# Recognition of a DUF5678 domain-containing protein by a nanobody

The target, a DUF5678 domain-containing protein from the Patescibacteria group, was represented by this sequence: MAKTKYKEFVDLMIKNNKEIFDQFKTLHDQYGLNPDELQEKFNKEGAKVVRIVREWEDKLCRRSEGSGYGSYSGNLAEKFQSEVRKIFPQIDAVGIIVFSIKKITPK

The starting binder was a nanobody (VHH): QVQLVESGGGLVQPGGSLRLSCAASGREFFLYSMNWVRQPPGKGLEWVSGISHLGRIKTYADSVEGRFTIIRDNDKKMVYLQMTSLKTEDTAVYYCAKGYVTSGGDEPDYEGQGTQVTVSS

Predicted starting complex, target first:
């Protein structure tokens, strides 16, 4: 029951945002084969996906609304993220710095 | 908009340990990979360590690998740098920086006054 619930929720997220996830899946699979060359593009397009995933995680956790989340909310978030990673195993690599912080201005 | 405040620096002897903290504010902290950079006296900025937005990927400069550990806590909006086996060459001002490219290709400015680490006998 619990796994079916989280998988269904992820499937609904993807269905409701089909164009973004379809484009990301293509890039995500290419990234797995050639991460060094694609990292910058992966970061740019992946940011949209990461934002949607966090919005839907918030929706899931709001079902326990009364404190924002509890122990069940934390468990729900982890199970949701686990289902997302089954589809997009490289998703945590979104946002890794490609080159450097040459433009860091400490002022 | 994410604002960053570093703390935890100090004076320590070679071989000692320190833990630096970075307190972030803003709703979108979890969208960014986070980094520590440092500026040794009289030198430019150098990258020290980075951590992915979910915290599962950690990277280190060769000079600190094995001695420093980067950690993030997205619930508390904190980034830490656990430093051990400190050497005099680790003396620097340490800054916390978000490292992700925003939409449109712009990179955010790094903020914070930094925290001074001095390793000296």
């Amino acid at each position: 029951m619990a796994k079916t619930k989280y998988k269904e929720f992820v499937d609904l997220m993807i269905k409701n945002n089909k164009e973004i996830f379809d484009q990301f899946k293509t890039l995500h699979d290419q990234y797995g084969l050639n991460p060094d060359e694609l990292q910058e593009k992966f970061n740019k397009e992946g940011a949209k996906v990461v934002r949607i995933v966090r919005e839907w995680e918030d929706k899931l956790c709001r079902r326990s609304e009364g404190s924002g989340y509890g122990s069940y909310s934390g468990n729900l978030a982890e199970k949701f993220q686990s289902e997302v990673r089954k589809i997009f195993p490289q998703i945590d690599a979104v946002g890794i710095i490609v080159f450097s912080i040459k433009k860091i201005t400490p002022k | 908009q994410v604002q960053l405040v570093e703390s935890g620096g100090g004076l320590v002897q070679p071989g000692g340990s320190l833990r630096l903290s970075c307190a972030a504010s803003g709703r979108e902290f979890f969208l960014y990979s986070m980094n520590w950079v440092r500026q040794p006296p009289g030198k430019g900025l150098e990258w020290v360590s980075g951590i992915s937005h979910l915290g599962r990927i950690k990277t280190y400069a060769d000079s600190v690998e094995g001695r420093f550990t980067i950690i993030r806590d997205n619930d508390k909006k904190m980034v830490y740098l656990q430093m051990t086996s400190l050497k005099t060459e680790d003396t620097a001002v340490y800054y916390c920086a978000k490292g992700y490219v925003t939409s449109g290709g712009d990179e955010p400015d790094y903020e914070g006054q930094g925290t001074q680490v001095t390793v000296s006998s």

The site combined charged helical residues with hydrophobic side chains and a loop from Val94 to Ile97. Binder Glu28, Phe30 and Leu31 met the target helix bearing Val50, Arg51 and Arg54. Binder Ser52, His53, Leu54, Arg56 and Ile57 surrounded target Asp92, while binder Ser33 hydrogen-bonded to the backbone of target Gly95.

Numbering is sequential along each chain and follows no antibody scheme. All structures and outcomes were computed, not measured by experiment.

1. The predicted affinity conferred by H53Y and V101Q exceeded that of the starting design, and this variant became the current lead. Tyr53 kept the histidine's packing against target Val50 and Asp92 and added Arg54, although a hydrogen bond to the Ile91 backbone was lost as the binder shifted. Gln101 only grazed target Asn43, so the larger aromatic ring offered the more obvious, though unproven, explanation.

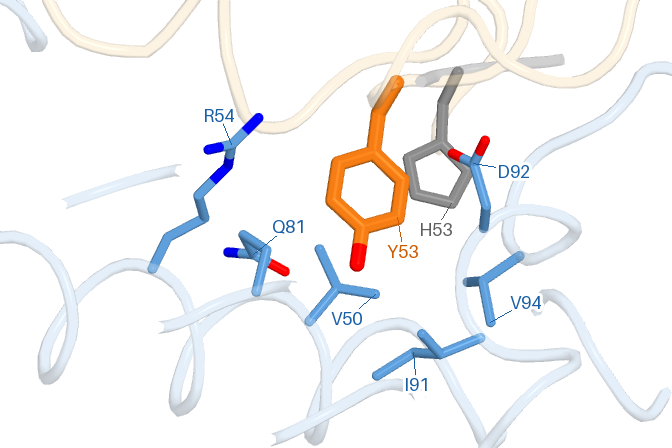
H53Y is shown among target Val50, Arg54, Ile91 and Asp92, with the old side chain gray, the new one orange and target residues blue. In every panel, a dashed line is a polar contact in that particular model; the discussion ignores those that don't recur across predictions.

2. F30K and P108L were predicted to make the nanobody a tighter binder, and both were carried forward. Lys30 lay against target Arg54 as phenylalanine had, despite their like charges, and added salt bridges to target Glu57 and Asp58. Leu108 packed against target Ile97 and Ile101, where proline had made no lasting contact. Either charge pairing or hydrophobic burial could have supplied the gain.

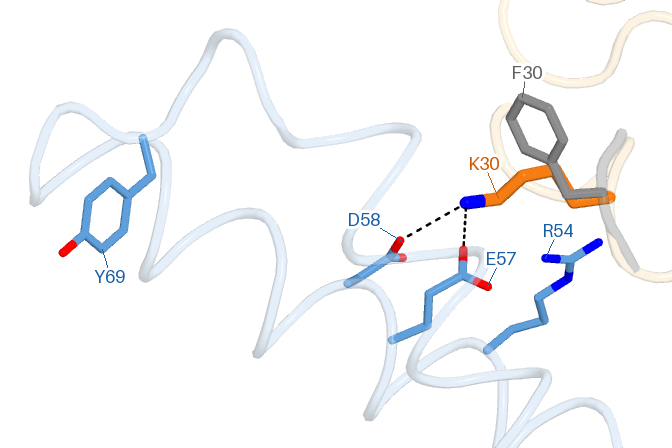
F30K is shown beside target Arg54, Glu57 and Asp58.

3. K30E, S33L and D106F together severely impaired modelled binding. No reliable placement emerged for the binder, so its new contacts were unknown. Glu30 would have faced the target acids that had paired with lysine, and Phe106 could not have reproduced aspartate's hydrogen bond to target Asn43. Leu33 may also have crowded target Gly95.

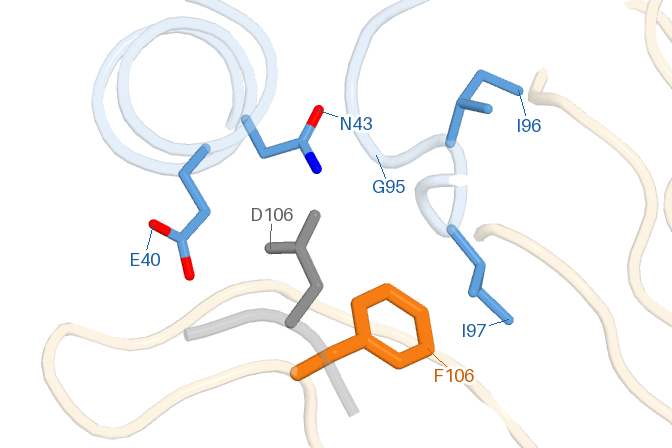
D106F is shown with target Glu40, Asn43 and Ile97.

4. The computed affinity with S33Y and L108D trailed far behind that of the current lead. Tyr33 exchanged serine's hydrogen bond to target Gly95 for packing against Gly95 and Ile96, and the binder moved. Asp108 gave up leucine's contacts with target Ile97 and Ile101, consistent with the cost of placing a carboxylate on a hydrophobic surface.

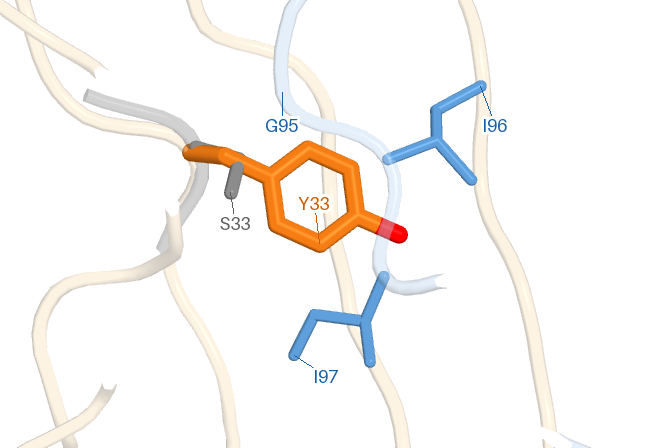
S33Y is shown against target Gly95, Ile96 and Ile97.

5. L54R and G104N were expected to give a much looser binder. The new arginine formed salt bridges with target Glu57 and Glu78, but lost leucine's contacts with Asp92 and approached target Arg54 and Arg85. Binder Lys30 also lost its bridge to target Glu57, suggesting that the added charge competed with an existing pair. Asn104 found no steady partner.

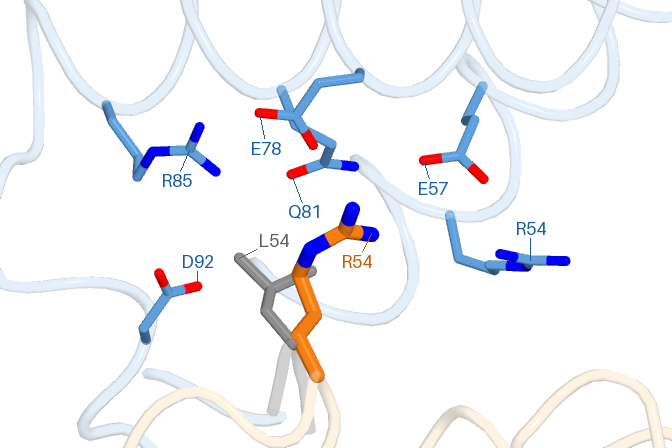
L54R is shown among target Arg54, Glu57, Glu78, Arg85 and Asp92.

6. I57M and D106V greatly weakened predicted binding, leaving no dependable model of the complex. In the current lead, Ile57 rested on target Asp92, Ala93 and Ile96, and Asp106 hydrogen-bonded to target Asn43. A valine side chain could not supply that bond, and flexible methionine may have fitted less snugly than branched isoleucine.

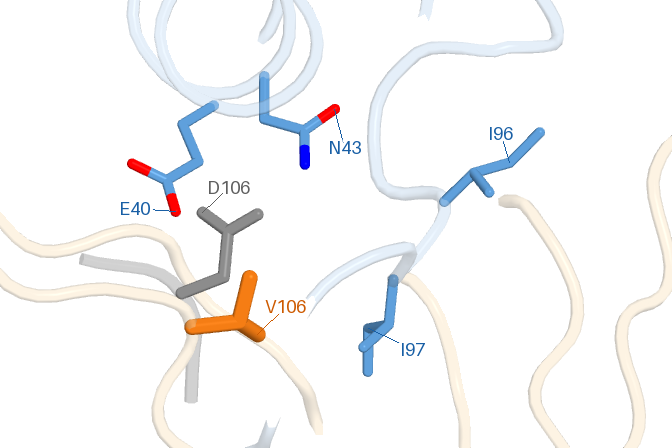
D106V is shown near target Glu40, Asn43 and Ile97.

7. The modelled affinity conferred by Y53N and D109N fell far below that of the current lead. The bound arrangement was uncertain, but asparagine was probably too small to span target Val50, Arg54 and Asp92 as tyrosine had. Binder Asp109 had made no stable target contact, although an indirect effect of removing its charge remained possible.

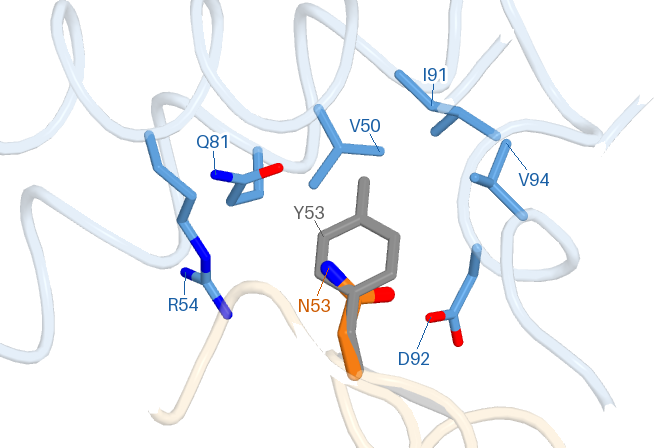
Y53N is shown with target Val50, Arg54 and Asp92, with the variant laid onto the earlier design's pose.

8. Q101H and D106H made the nanobody a looser binder in the prediction. His101 preserved glutamine's packing against target Asn43 and Lys44. His106 kept a hydrogen bond to target Asn43, removed the like-charge approach to Glu40 and added packing on Glu40 and Val98. These apparently favorable contacts did not explain the decline.

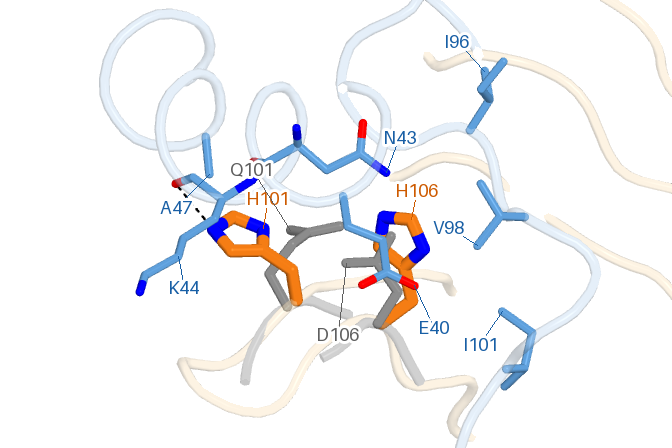
D106H and Q101H are shown with target Glu40, Asn43, Lys44 and Val98.

9. Y53T, L108H and D109S sharply reduced computed binding, and the binder could not be positioned with confidence. Threonine lacked the broad ring that had covered target Val50 and Arg54, while histidine offered a more polar partner than leucine to target Ile97 and Ile101. Either loss may have mattered, whereas Ser109 replaced a residue without steady contacts.

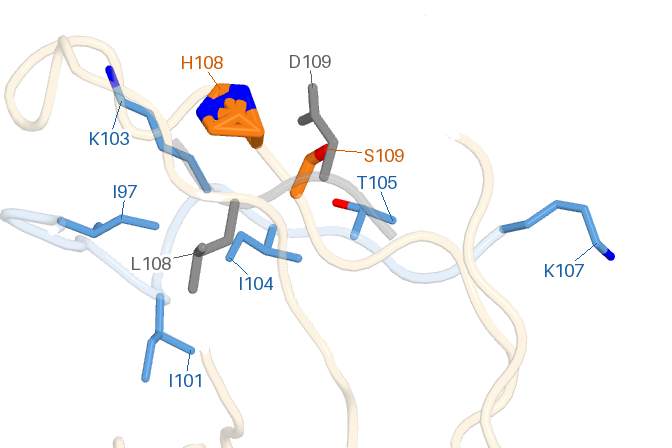
L108H and D109S are shown near target Ile97, Ile101, Lys103 and Thr105.

10. The affinity predicted for S33Y, E107D and L108D was far lower than that of the current lead. As in variant 4, Tyr33 replaced a hydrogen bond to target Gly95 with packing, Asp108 disengaged and the binder shifted. Asp107 lost only a marginal contact with target Ile97. The recurrence implicated the shared mutations without separating them.

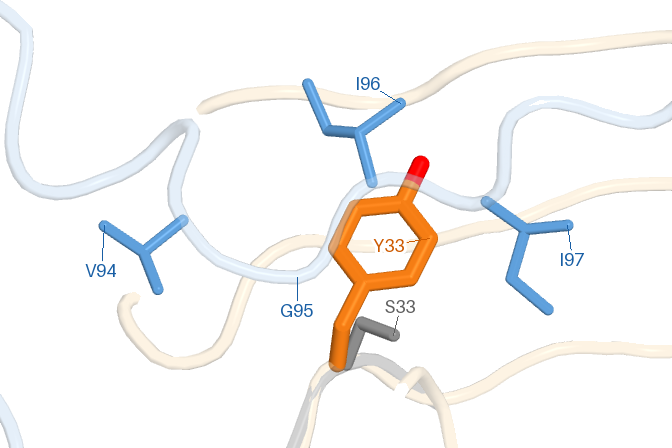
S33Y is shown beside the target loop from Val94 to Ile97.

11. S52R and D106R were predicted to loosen binding greatly, and no trustworthy bound structure resulted. Ser52 had hydrogen-bonded to target Asp92, and Asp106 to target Asn43. Although each position lay near a target acid, long arginine side chains may have been hard to accommodate where short polar ones had fitted.

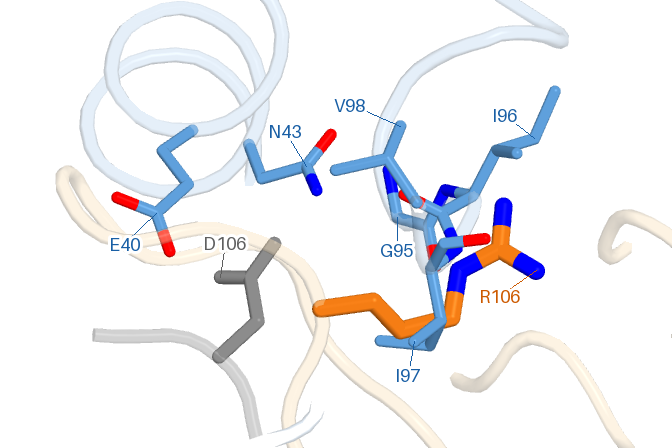
D106R is shown near target Glu40, Asn43 and Ile97, with the variant superimposed on the earlier design's pose.

12. G55S, G99F and Y110K impaired modelled binding. Ser55, like glycine, only brushed target Asp92. The other positions gained contacts: Phe99 packed against target Asn43, Gly95 and Ile97, and Lys110 formed backbone hydrogen bonds with target Thr105 and Lys107. The contacts gave no clear reason for the loss.

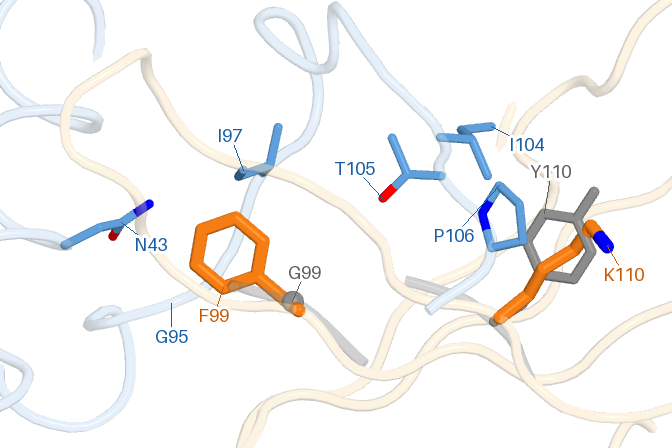
Y110K and G99F are shown with target Asn43, Gly95, Ile97 and Thr105.

13. The computed affinity conferred by L54N and G99Q trailed that of the current lead. Asn54 hydrogen-bonded to target Asp92 but surrendered leucine's packing there and on Gln81, while binder Ser52 lost its hold on the same aspartate. Gln99 reached the backbone of target Gly95 and lay against Ile97. The new polar contacts may not have repaid the cost of shedding water.

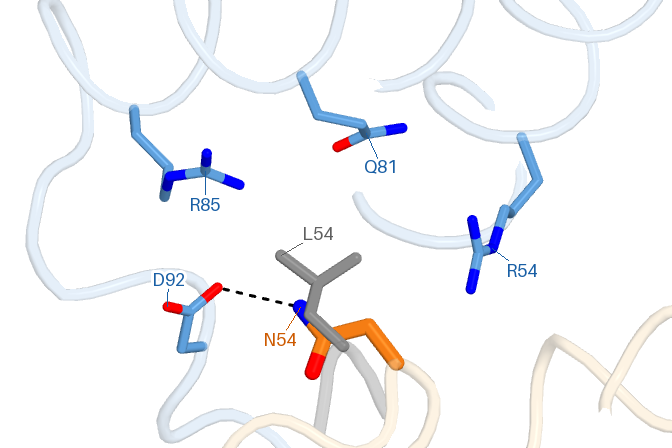
L54N is shown among target Arg54, Gln81, Arg85 and Asp92.

14. L54Y, S103D and G104A were expected to make a looser binder. Tyr54 retained leucine's contacts and added packing and a hydrogen bond with target Arg54, and Asp103 formed a salt bridge with target Lys44. Ala104 lost only glycine's glancing contact with target Lys102. Nothing in these contacts accounted for the outcome.

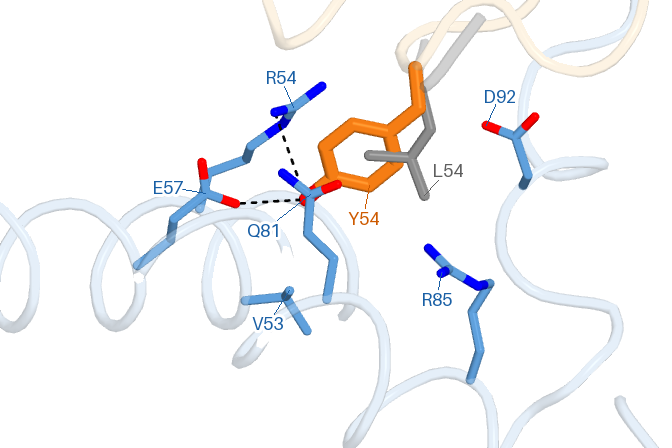
L54Y is shown with target Arg54, Gln81 and Asp92.

15. Q101L and D106R strongly impaired predicted binding. Leu101 left target Asn43 and Lys44 for Val94. Arg106 gained a salt bridge with target Glu40 but lost aspartate's contacts with Asn43 and Ile97, and binder Leu31 parted from target Val50. Complementary charge apparently could not compensate for the interactions given up.

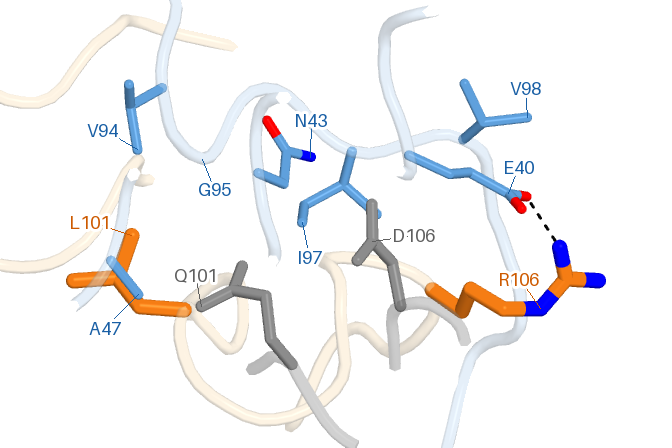
D106R and Q101L are shown with target Glu40, Asn43, Val94 and Ile97.

16. The modelled affinity conferred by L54S and G104D exceeded that of the current lead, which this variant replaced. Ser54 traded leucine's packing for a hydrogen bond to target Asp92. Binder Ser52 released that aspartate, binder Arg56 formed a salt bridge with it, and binder Tyr53 engaged target Ile91. Asp104 barely reached target Lys102. A small residue may have let the loop settle, since Asn54 had also bonded to the aspartate in a variant that fared worse.

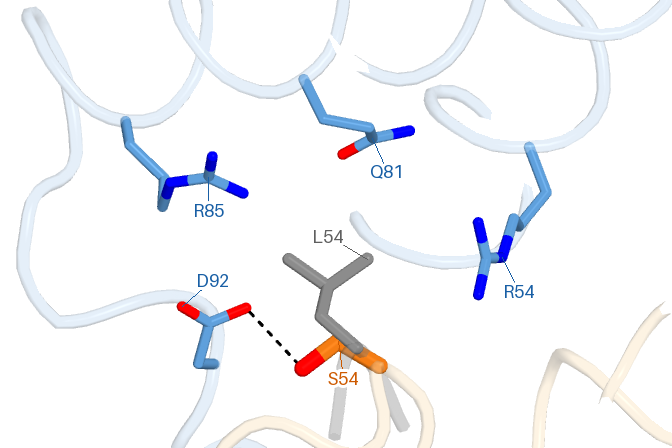
L54S is shown among target Arg54, Gln81, Arg85 and Asp92.

17. Y53N and L108D were predicted to give a far looser binder than the new lead, with no well-defined complex. Tyr53 had packed against target Val50, Arg54, Ile91 and Asp92, and Leu108 against target Ile101. Short polar replacements presumably sacrificed much of this packing, in keeping with the earlier variants carrying either mutation.

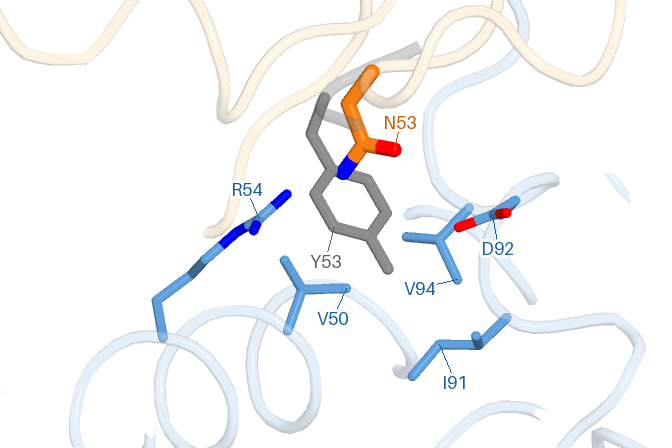
Y53N is shown beside target Val50, Arg54, Ile91 and Asp92.

18. L31V, Y100I and S103E improved computed binding and were incorporated into the current lead. Val31 kept leucine's contacts with target Val50, Arg51 and Arg54. Ile100, like the tyrosine it replaced, had no steady partner, and Glu103 only skirted target Lys44. Binder Trp47 and Leu108 lost their packing on target Ile101, so the contacts left the gain unexplained.

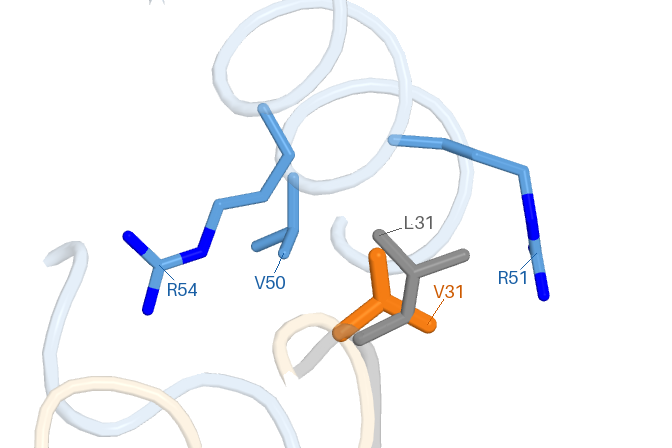
L31V is shown against target Val50, Arg51 and Arg54.

19. The affinity expected from Y53N and I57H was far below that of the current lead. His57 preserved isoleucine's packing on target Asp92, Ala93 and Ile96. Asn53, however, scarcely reached target Val50 and Arg54, and binder Val31 also lost contact with Val50. Removal of the aromatic ring was the likelier cause.

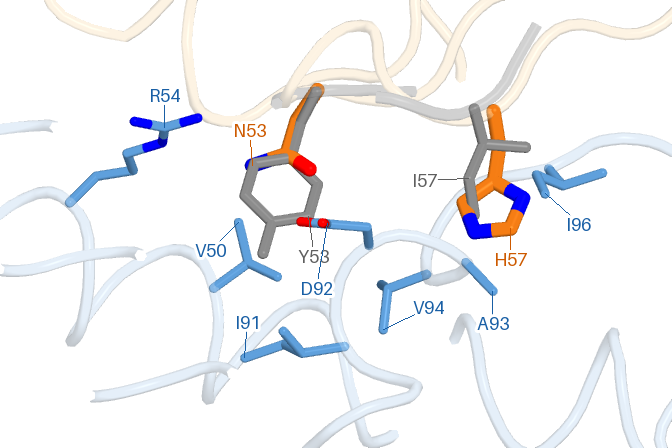
Y53N and I57H are shown with target Val50, Arg54, Asp92, Ala93 and Ile96.

The best design overall was variant 18, predicted to bind far better than the starting nanobody through a confidently modelled interface. It carried F30K, L31V, H53Y, L54S, Y100I, V101Q, S103E, G104D and P108L.

Its sequence was: QVQLVESGGGLVQPGGSLRLSCAASGREFKVYSMNWVRQPPGKGLEWVSGISYSGRIKTYADSVEGRFTIIRDNDKKMVYLQMTSLKTEDTAVYYCAKGIQTEDGDELDYEGQGTQVTVSS

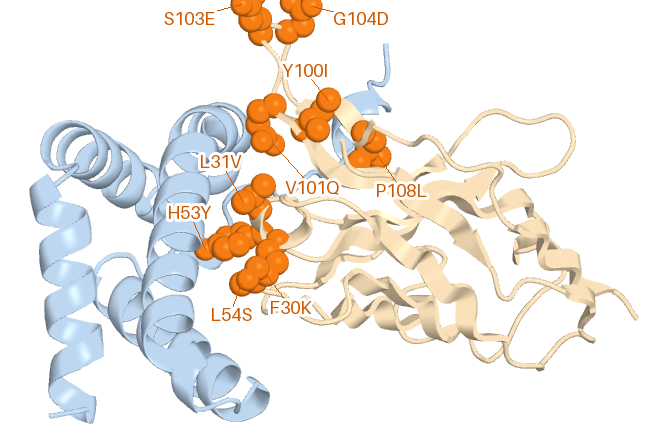
The whole final complex is shown with the target pale blue, the binder pale orange and side chains that differ from the start as orange spheres.

Because mutations were always tested in combination, the preferences at individual positions remained inferences. Along the target helix, the predictions favored an aromatic tyrosine at binder position 53 over Val50 and Arg54, a compact aliphatic residue at 31, and lysine at 30 opposite Glu57 and Asp58, with binder Glu28 retained opposite Arg51. Around target Asp92, they favored a small hydrogen-bonding serine at 54, supported by binder Arg56 and Ile57. Near the target loop and Asn43, they favored binder Ser33, Gln101 and Asp106, the last despite its proximity to target Glu40. Leucine was preferred at binder position 108, although its packing did not persist in the final complex.

The predictions disfavored variants that shrank binder residue 53, enlarged 33 or 99, put a polar side chain at 108 or replaced Asp106. They also disfavored those with arginine at 52, 54 or 106, despite nearby target acids. On this surface, an added salt bridge or extra packing was a poor guide to predicted affinity, particularly when it displaced established contacts.